# Reading a minibinder's interface with a bacterial monooxygenase

The target is a bacterial antibiotic biosynthesis monooxygenase.

Target sequence: MTGRRPVLAGLALAMLGGPAFAKEIGRVEELFPTYGLIGKMKAKPGMGPALVKILTAGAGEMPGCMAYLVAHEAKDPDAIWITELWDSKESHAASLKLPSVQEAIAKGRPMIAGFELSVETVPVIDTARN

Starting binder: QNMFELMIVLAMGSSEKIARFLKESGFTKEEMADFIRITMKDDDSKEEIERIVKRLKEEWDKQ

Computed backbone of the complex, before any changes:
């Protein structure tokens, strides 16, 4: 009668959102971003490739970051697009205090000529994923 | 913003926008000051950095 006692314990956990149910709910919340950023910056002439290396190297492990996408504009390597997705605005703010992030800012800042666009976004869905 | 746009705005833009951005991002006033000191250390003298910090704190207090 090996399954009878686990059934009773399982009923209590199911009623209270047991471990498996709590994990499933937690995974859903952790998998969907609540805060996004899209920006475009210009590197100083010819510095786009070097700046991208700094931006990608400094992005190491950033708690709460769900996507950090750095791209050259196709016809202008000095125009750099950055798309970020975060589990919360608070996680993004905390990332600005990370030593690795601040080092990347310090190294990259002299290579930046300006920015052209910065917007906060509220992620909804990525239909491209099927 | 991403985090790098703030540094561009600091170098080229208004103290008001920088202070507002960091305040809305959950920094304390002293965290903002430390952020500026760390990220500008190699580009400006300590005296210039402290003038920037003072101006940003004044803008912070207006908001």
């Amino acid at each position: 009668m090996t399954g009878r006692r686990p059934v009773l314990a399982g009923l209590a956990l199911a009623m209270l959102g047991g471990p498996a149910f709590a994990k499933e709910i937690g995974r859903v919340e952790e998998l969907f971003p609540t805060y996004g950023l899209i920006g475009k910056m210009k590197a100083k002439p010819g510095m786009g490739p070097a700046l991208v290396k700094i931006l990608t190297a400094g992005a190491g492990e950033m708690p709460g970051c769900m996507a950090y996408l750095v791209a050259h504009e196709a016809k202008d390597p000095d125009a750099i697009w950055i798309t970020e997705l975060w589990d919360s605005k608070e996680s993004h703010a905390a990332s600005l205090k990370l030593p690795s992030v601040q080092e990347a800012i310090a190294k990259g800042r002299p290579m930046i000529a300006g920015f052209e666009l910065s917007v906060e976004t509220v992620p909804v869905i990525d239909t491209a994923r099927n | 913003q991403n985090m790098f746009e703030l540094m561009i705005v600091l170098a080229m833009g208004s103290s008001e926008k920088i202070a507002r951005f960091l305040k809305e991002s959950g920094f304390t006033k002293e965290e903002m000051a430390d952020f500026i000191r760390i990220t500008m250390k190699d580009d400006d003298s300590k005296e210039e950095i402290e003038r920037i910090v003072k101006r940003l704190k004044e803008e912070w207090d207006k908001q």

All structures and outcomes here come from computer prediction, and none has been measured in the laboratory.

## F27D

The binder's F27, in a loop, rests against the target's L96 and K97. Can aspartate take its place?

The mutation is expected to hurt, and the candidate cannot be placed reliably on the target. A short, charged side chain is probably a poor substitute for a ring covering leucine and the greasy stem of lysine.

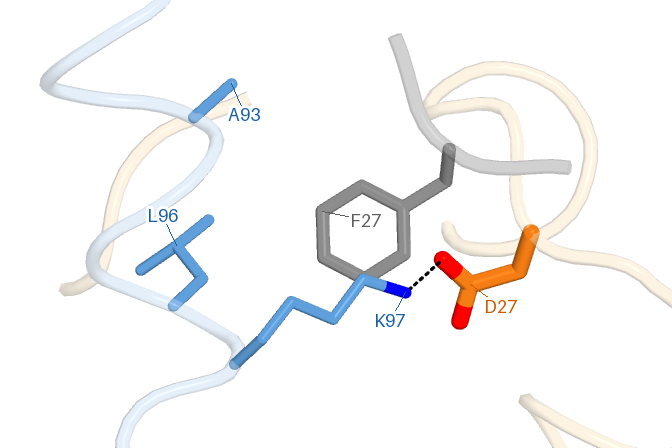
F27D near target A93, L96 and K97, with the old side chain gray, the new one orange and target residues blue. Dashes in these pictures mark polar contacts in a single prediction; the discussion ignores those that don't recur across predictions.

## N2G

What if the binder's loop residue N2, which only grazes target L37, H92 and S118, loses its side chain?

No real change is expected, so the starting design remains the parent. Glycine makes a backbone hydrogen bond to target H92, and the asparagine seems to contribute little here.

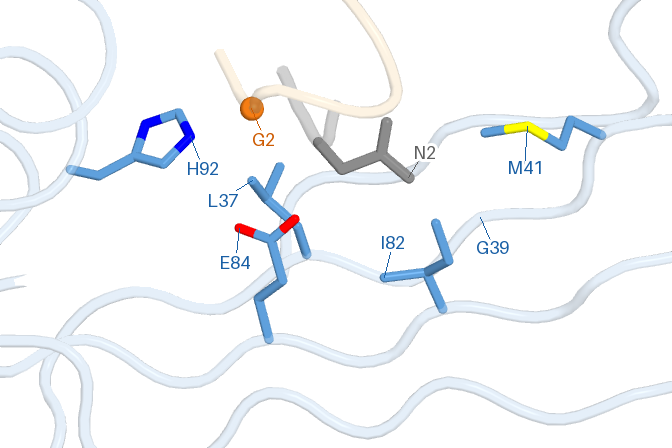
N2G with target L37, E84 and H92 among its surroundings.

## F35L+T39Y

In binder helix 3, F35 and T39 both lie against target Q102 and I105. What comes of shrinking one and enlarging the other?

Together they are expected to hurt, and no dependable binding arrangement emerges. Leucine may leave a gap, or tyrosine may crowd the target helix, but the pair does not separate these possibilities.

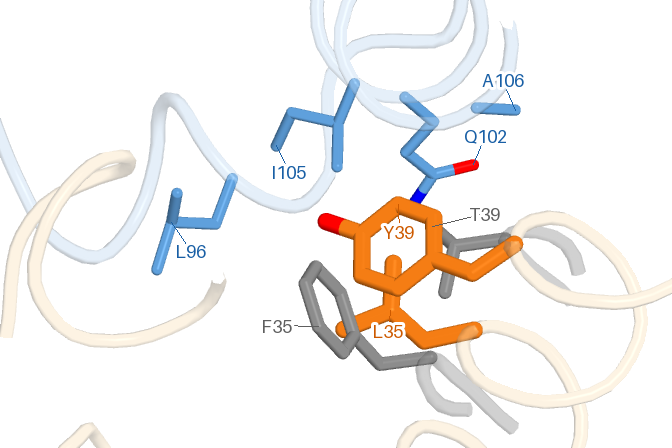
F35L+T39Y beside target L96, Q102, I105 and A106.

## M12W

M12, in binder helix 1, brushes target A113 and G114. How does tryptophan fare there?

It should make little difference. W12 finds no lasting contact, suggesting that its bulk goes unused, although binder F21 now meets target L96.

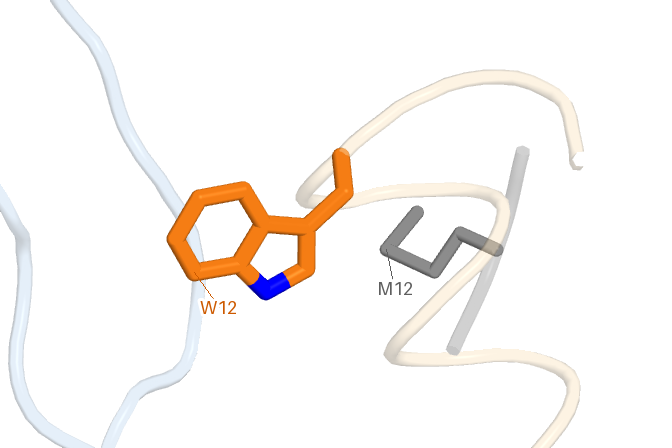
M12W, with the old binder overlaid on the new pose and no target residue near enough to draw.

## M7L

On the same helix, M7 sits against target I105 and R109. Does a branched leucine change matters?

The expected effect is neutral. L7 keeps target I105 and trades R109 for I112, plausibly doing a similar hydrophobic job. Binder F21 and D43 reach target L96 and P110 respectively, and binder D44 forms a salt bridge with target R109, without net benefit.

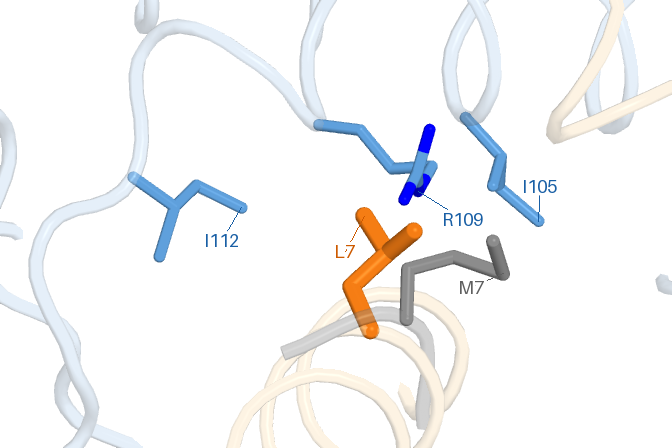
M7L beside target I105, R109 and I112.

## I38T

The binder's I38 leans on target Q102 from helix 3. What happens with a smaller, more polar threonine?

This candidate is expected to match the parent, still the starting design. T38 only skims target Q102 and A106, while binder F4 picks up target Y68. Close packing at position 38 appears dispensable.

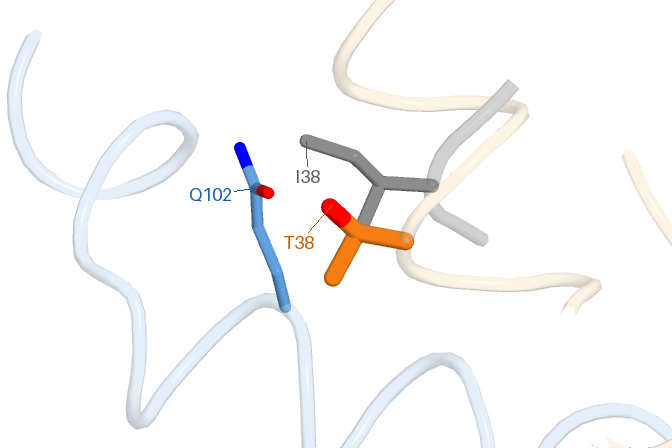
I38T next to target Q102.

## L6A+A11Q

In binder helix 1, L6 has no consistent target contact and A11 scarcely reaches target R109. What follows from trimming the first and lengthening the second?

The pair is expected to help greatly, and this candidate becomes the parent. A6 settles against target I105, while Q11 lies along target R109 and hydrogen bonds to it. Binder M3, M7 and F21 gain target L55, G108 and L96 respectively. Alanine may let the helix sit closer while glutamine reaches a polar partner, though neither can be credited alone.

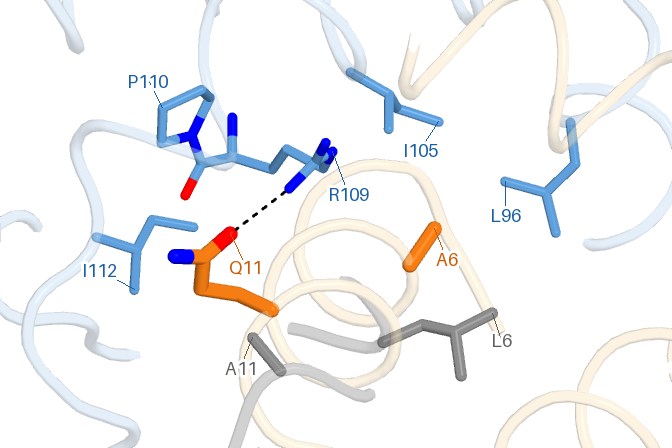
L6A+A11Q with target L96, I105, R109, P110 and I112.

## N2Y

In this parent, N2 touches target L37 and H92 and hydrogen bonds to E84. How is tyrosine received?

It is expected to hurt. Y2 contacts target W86, H92 and L96, but the binder shifts. Although its Q1 and M7 find new partners, Q1 and E5 lose their hydrogen bonds to target H92 and S118, and A6 leaves target I105. Making room for the ring probably displaces its neighbors.

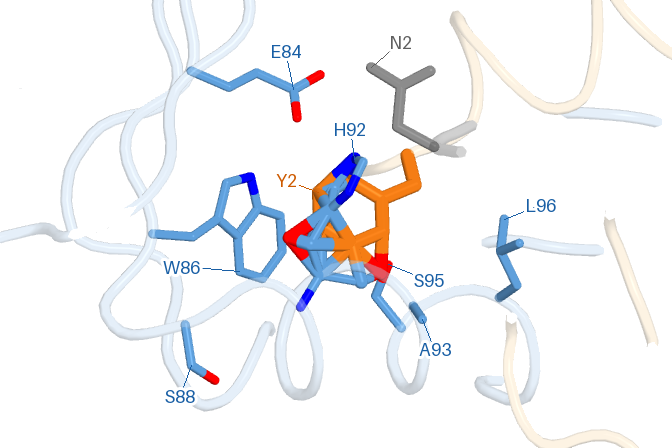
N2Y among target E84, W86, H92 and L96.

## E5Y+A6L

From binder helix 1, E5 hydrogen bonds to target S118 and A6 touches target I105. What if E5 becomes tyrosine and leucine returns at position 6?

This is expected to hurt badly, leaving the binder's placement uncertain. The added bulk may keep the helix from seating, and losing glutamate may also matter. The blame cannot be divided between the mutations.

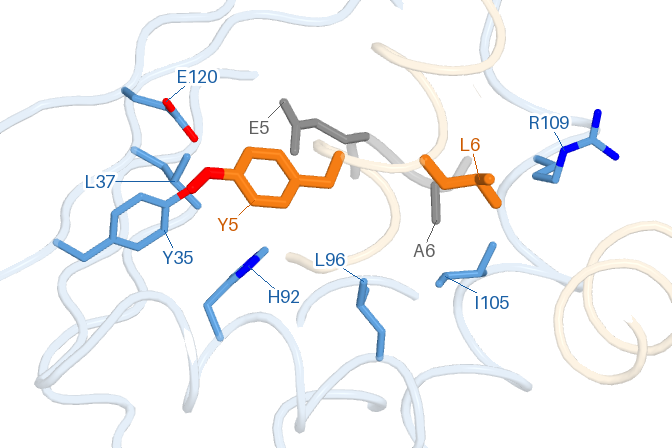
E5Y+A6L with nearby target residues including L37, H92, I105 and E120.

## M12E

The binder's M12 now rests on target A113 and G114. What does glutamate do in that spot?

M12E is expected to help and is carried forward. Yet E12 only grazes those same residues, so the contacts do not explain the gain. A charged side chain may simply suit a partly exposed position.

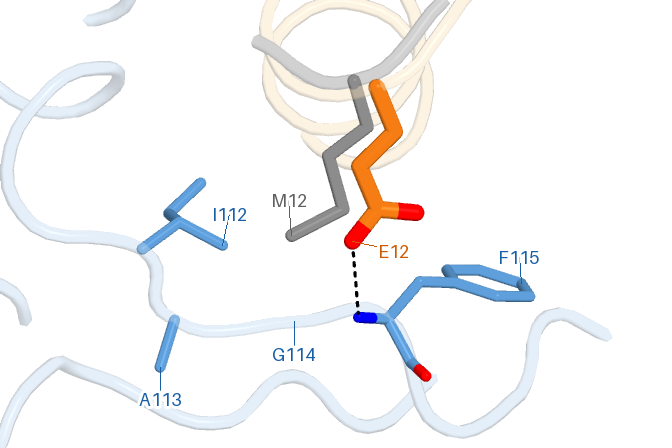
M12E near target I112, A113, G114 and F115.

## S25T+D43L

S25, in binder helix 2, lightly touches target A93 and L96, while the binder's loop residue D43 forms a salt bridge with target R109. How do threonine and leucine compare?

The prediction is that they hurt. T25 presses against target A93, but L43 hardly reaches R109 or P110. The binder shifts, and its N2, A6 and M7 lose contacts. The missing salt bridge is a plausible cause, though S25T may share responsibility.

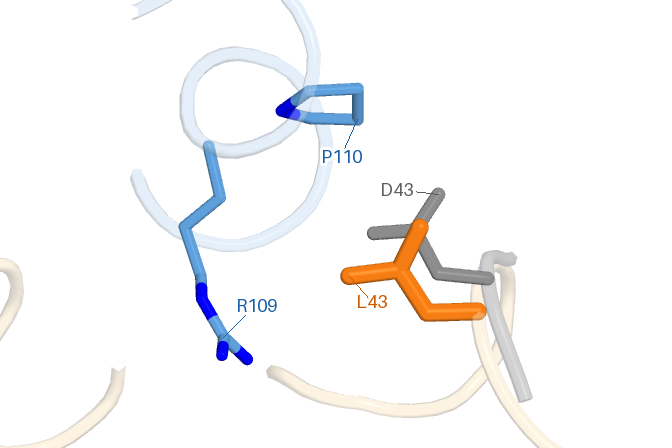
D43L beside target R109 and P110.

## D43E

Suppose binder D43, paired with target R109, keeps its charge but grows longer. Does the reach matter?

Neither help nor harm is expected, and aspartate stays. E43 preserves the salt bridge and touches target P110, amid mixed gains and losses elsewhere. Charge seems more important than length here.

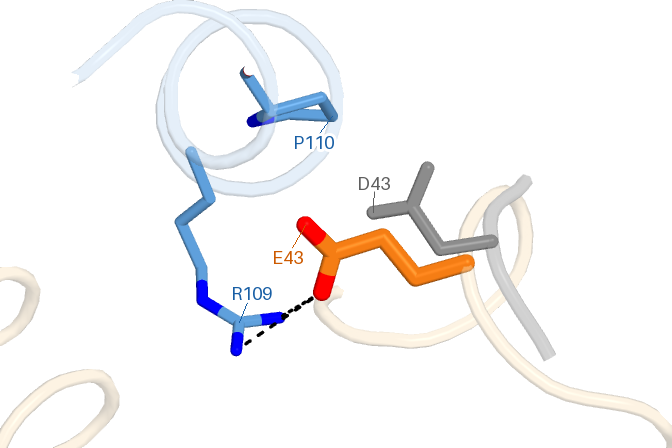
D43E beside target R109 and P110.

## M3E

M3, in binder helix 1, nestles among target Y68, V101 and I105. What results from glutamate here?

The mutation is expected to hurt severely. E3 touches target L55 and I105 and hydrogen bonds to Y68, but lies near the negative E84. Binder E5 likewise approaches target E120. Repulsion and the cost of putting charge in a greasy pocket probably outweigh the new bond.

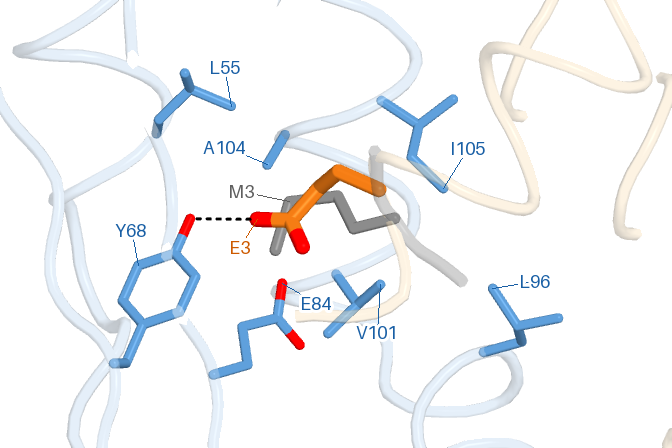
M3E among target L55, Y68, E84, V101 and I105.

## I8K

Farther along that helix, I8 lies on target F115. How does lysine perform in its place?

I8K is expected to help, and it joins the parent. K8 retains target F115 and also reaches S118. Binder Q1 gains a backbone bond with target A93 and binder F4 meets target L37, although some other contacts go, including binder A6's with target I105. Lysine's long stem can probably cover the ring while its charge stays in water.

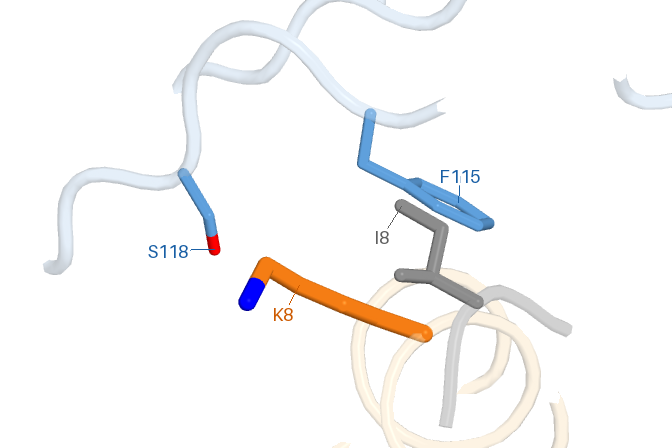
I8K against target F115 and S118.

## M7L in the K8 parent

Binder M7 now contacts target L55, I105, R109, I112 and F115. Does leucine behave differently in this setting?

Again the expected result is about even, and methionine stays. L7 keeps all those partners except L55, suggesting that either hydrophobic side chain serves.

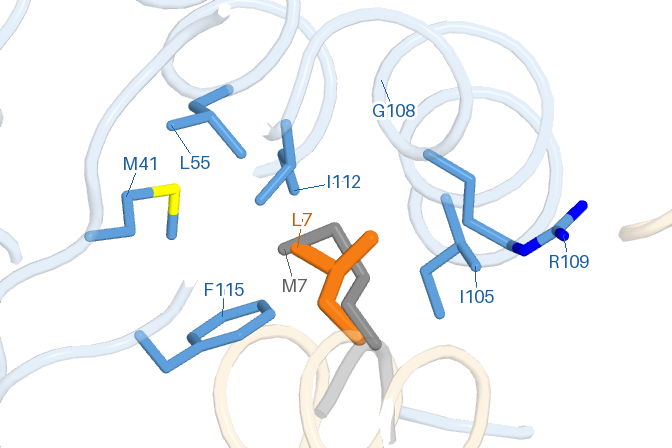
M7L surrounded by target L55, I105, R109, I112 and F115.

## Q1Y+K8M

The binder's terminal Q1 makes backbone hydrogen bonds to target H92 and A93, and its K8 lies across target F115 and S118. What if both become more hydrophobic?

The combination is expected to hurt a great deal. Y1 rests on target K89, H92 and A93 without those bonds, and binder E5 loses target L37. Since M8 keeps lysine's partners, the altered terminus is a reasonable suspect, but the lost charge could matter too.

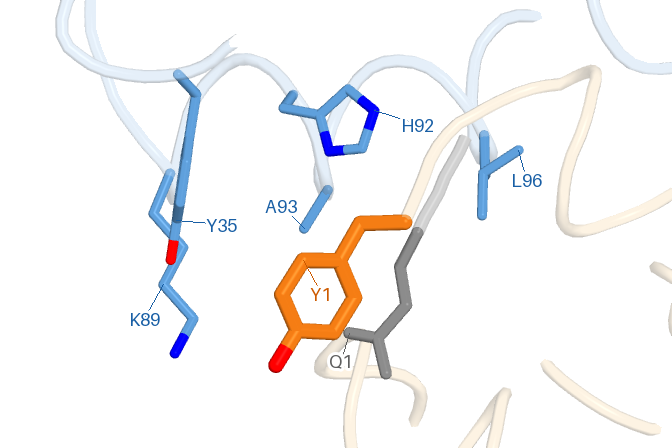
Q1Y near target Y35, K89, H92, A93 and L96.

## N2G+D42Y

Binder N2 hydrogen bonds to target E84 and H92, while the binder's loop residue D42 just brushes target A106. What do glycine and tyrosine bring?

They are expected to help, and both are kept. G2 makes only glancing contacts, whereas Y42 lies across target E103, A106 and K107 and hydrogen bonds to E103. Tyrosine may supply the gain by covering more surface and removing a negative charge near that glutamate. However, N2G was neutral in a different parent, so its share here is unknown.

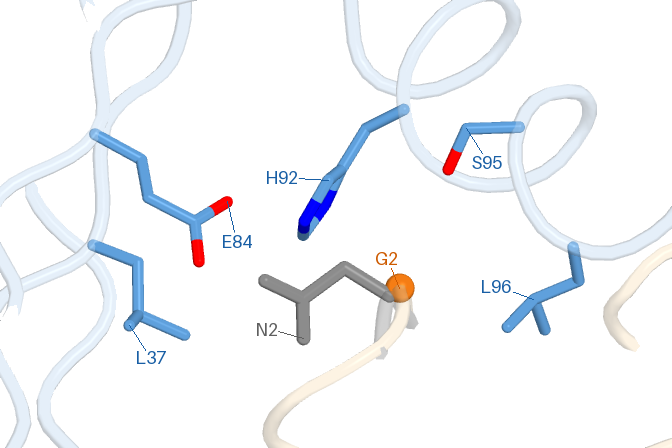
N2G near target L37, E84, H92, S95 and L96.

## N2G+L6A+I8K+A11Q+M12E+D42Y

The best candidate carries these mutations, which together are expected to help greatly relative to the start, and its interface is predicted with confidence.

Final binder: QGMFEAMKVLQEGSSEKIARFLKESGFTKEEMADFIRITMKYDDSKEEIERIVKRLKEEWDKQ

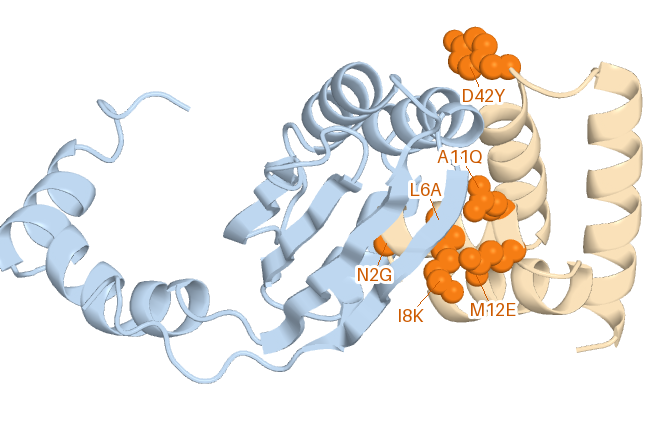
The whole complex, with the target pale blue, the binder pale orange and side chains that differ from the start as orange spheres.

What, then, does this target want? The predictions favor a hydrophobic center, with binder M3 and M7 against target L55 and I105, and binder F4 on the strands bearing target L37, M41, I82 and F115. The binder's aromatic F27 and F35 extend that surface around target L96.

Around this center, the favored binder has a lysine stem at position 8 over target F115, an acid at 43 facing target R109, and glutamate at the peripheral position 12. Alanine at 6 with glutamine at 11, and glycine at 2 with tyrosine at 42, are supported as pairs. In the final model, binder Q11 bonds to the backbone of target I112.

The predictions argue against acids at binder positions 3 and 27 and a bulky ring at 2. With less certainty, because the mutations came in pairs, they also discourage tyrosine at 1, 5 or 39 and removing the charge at 43.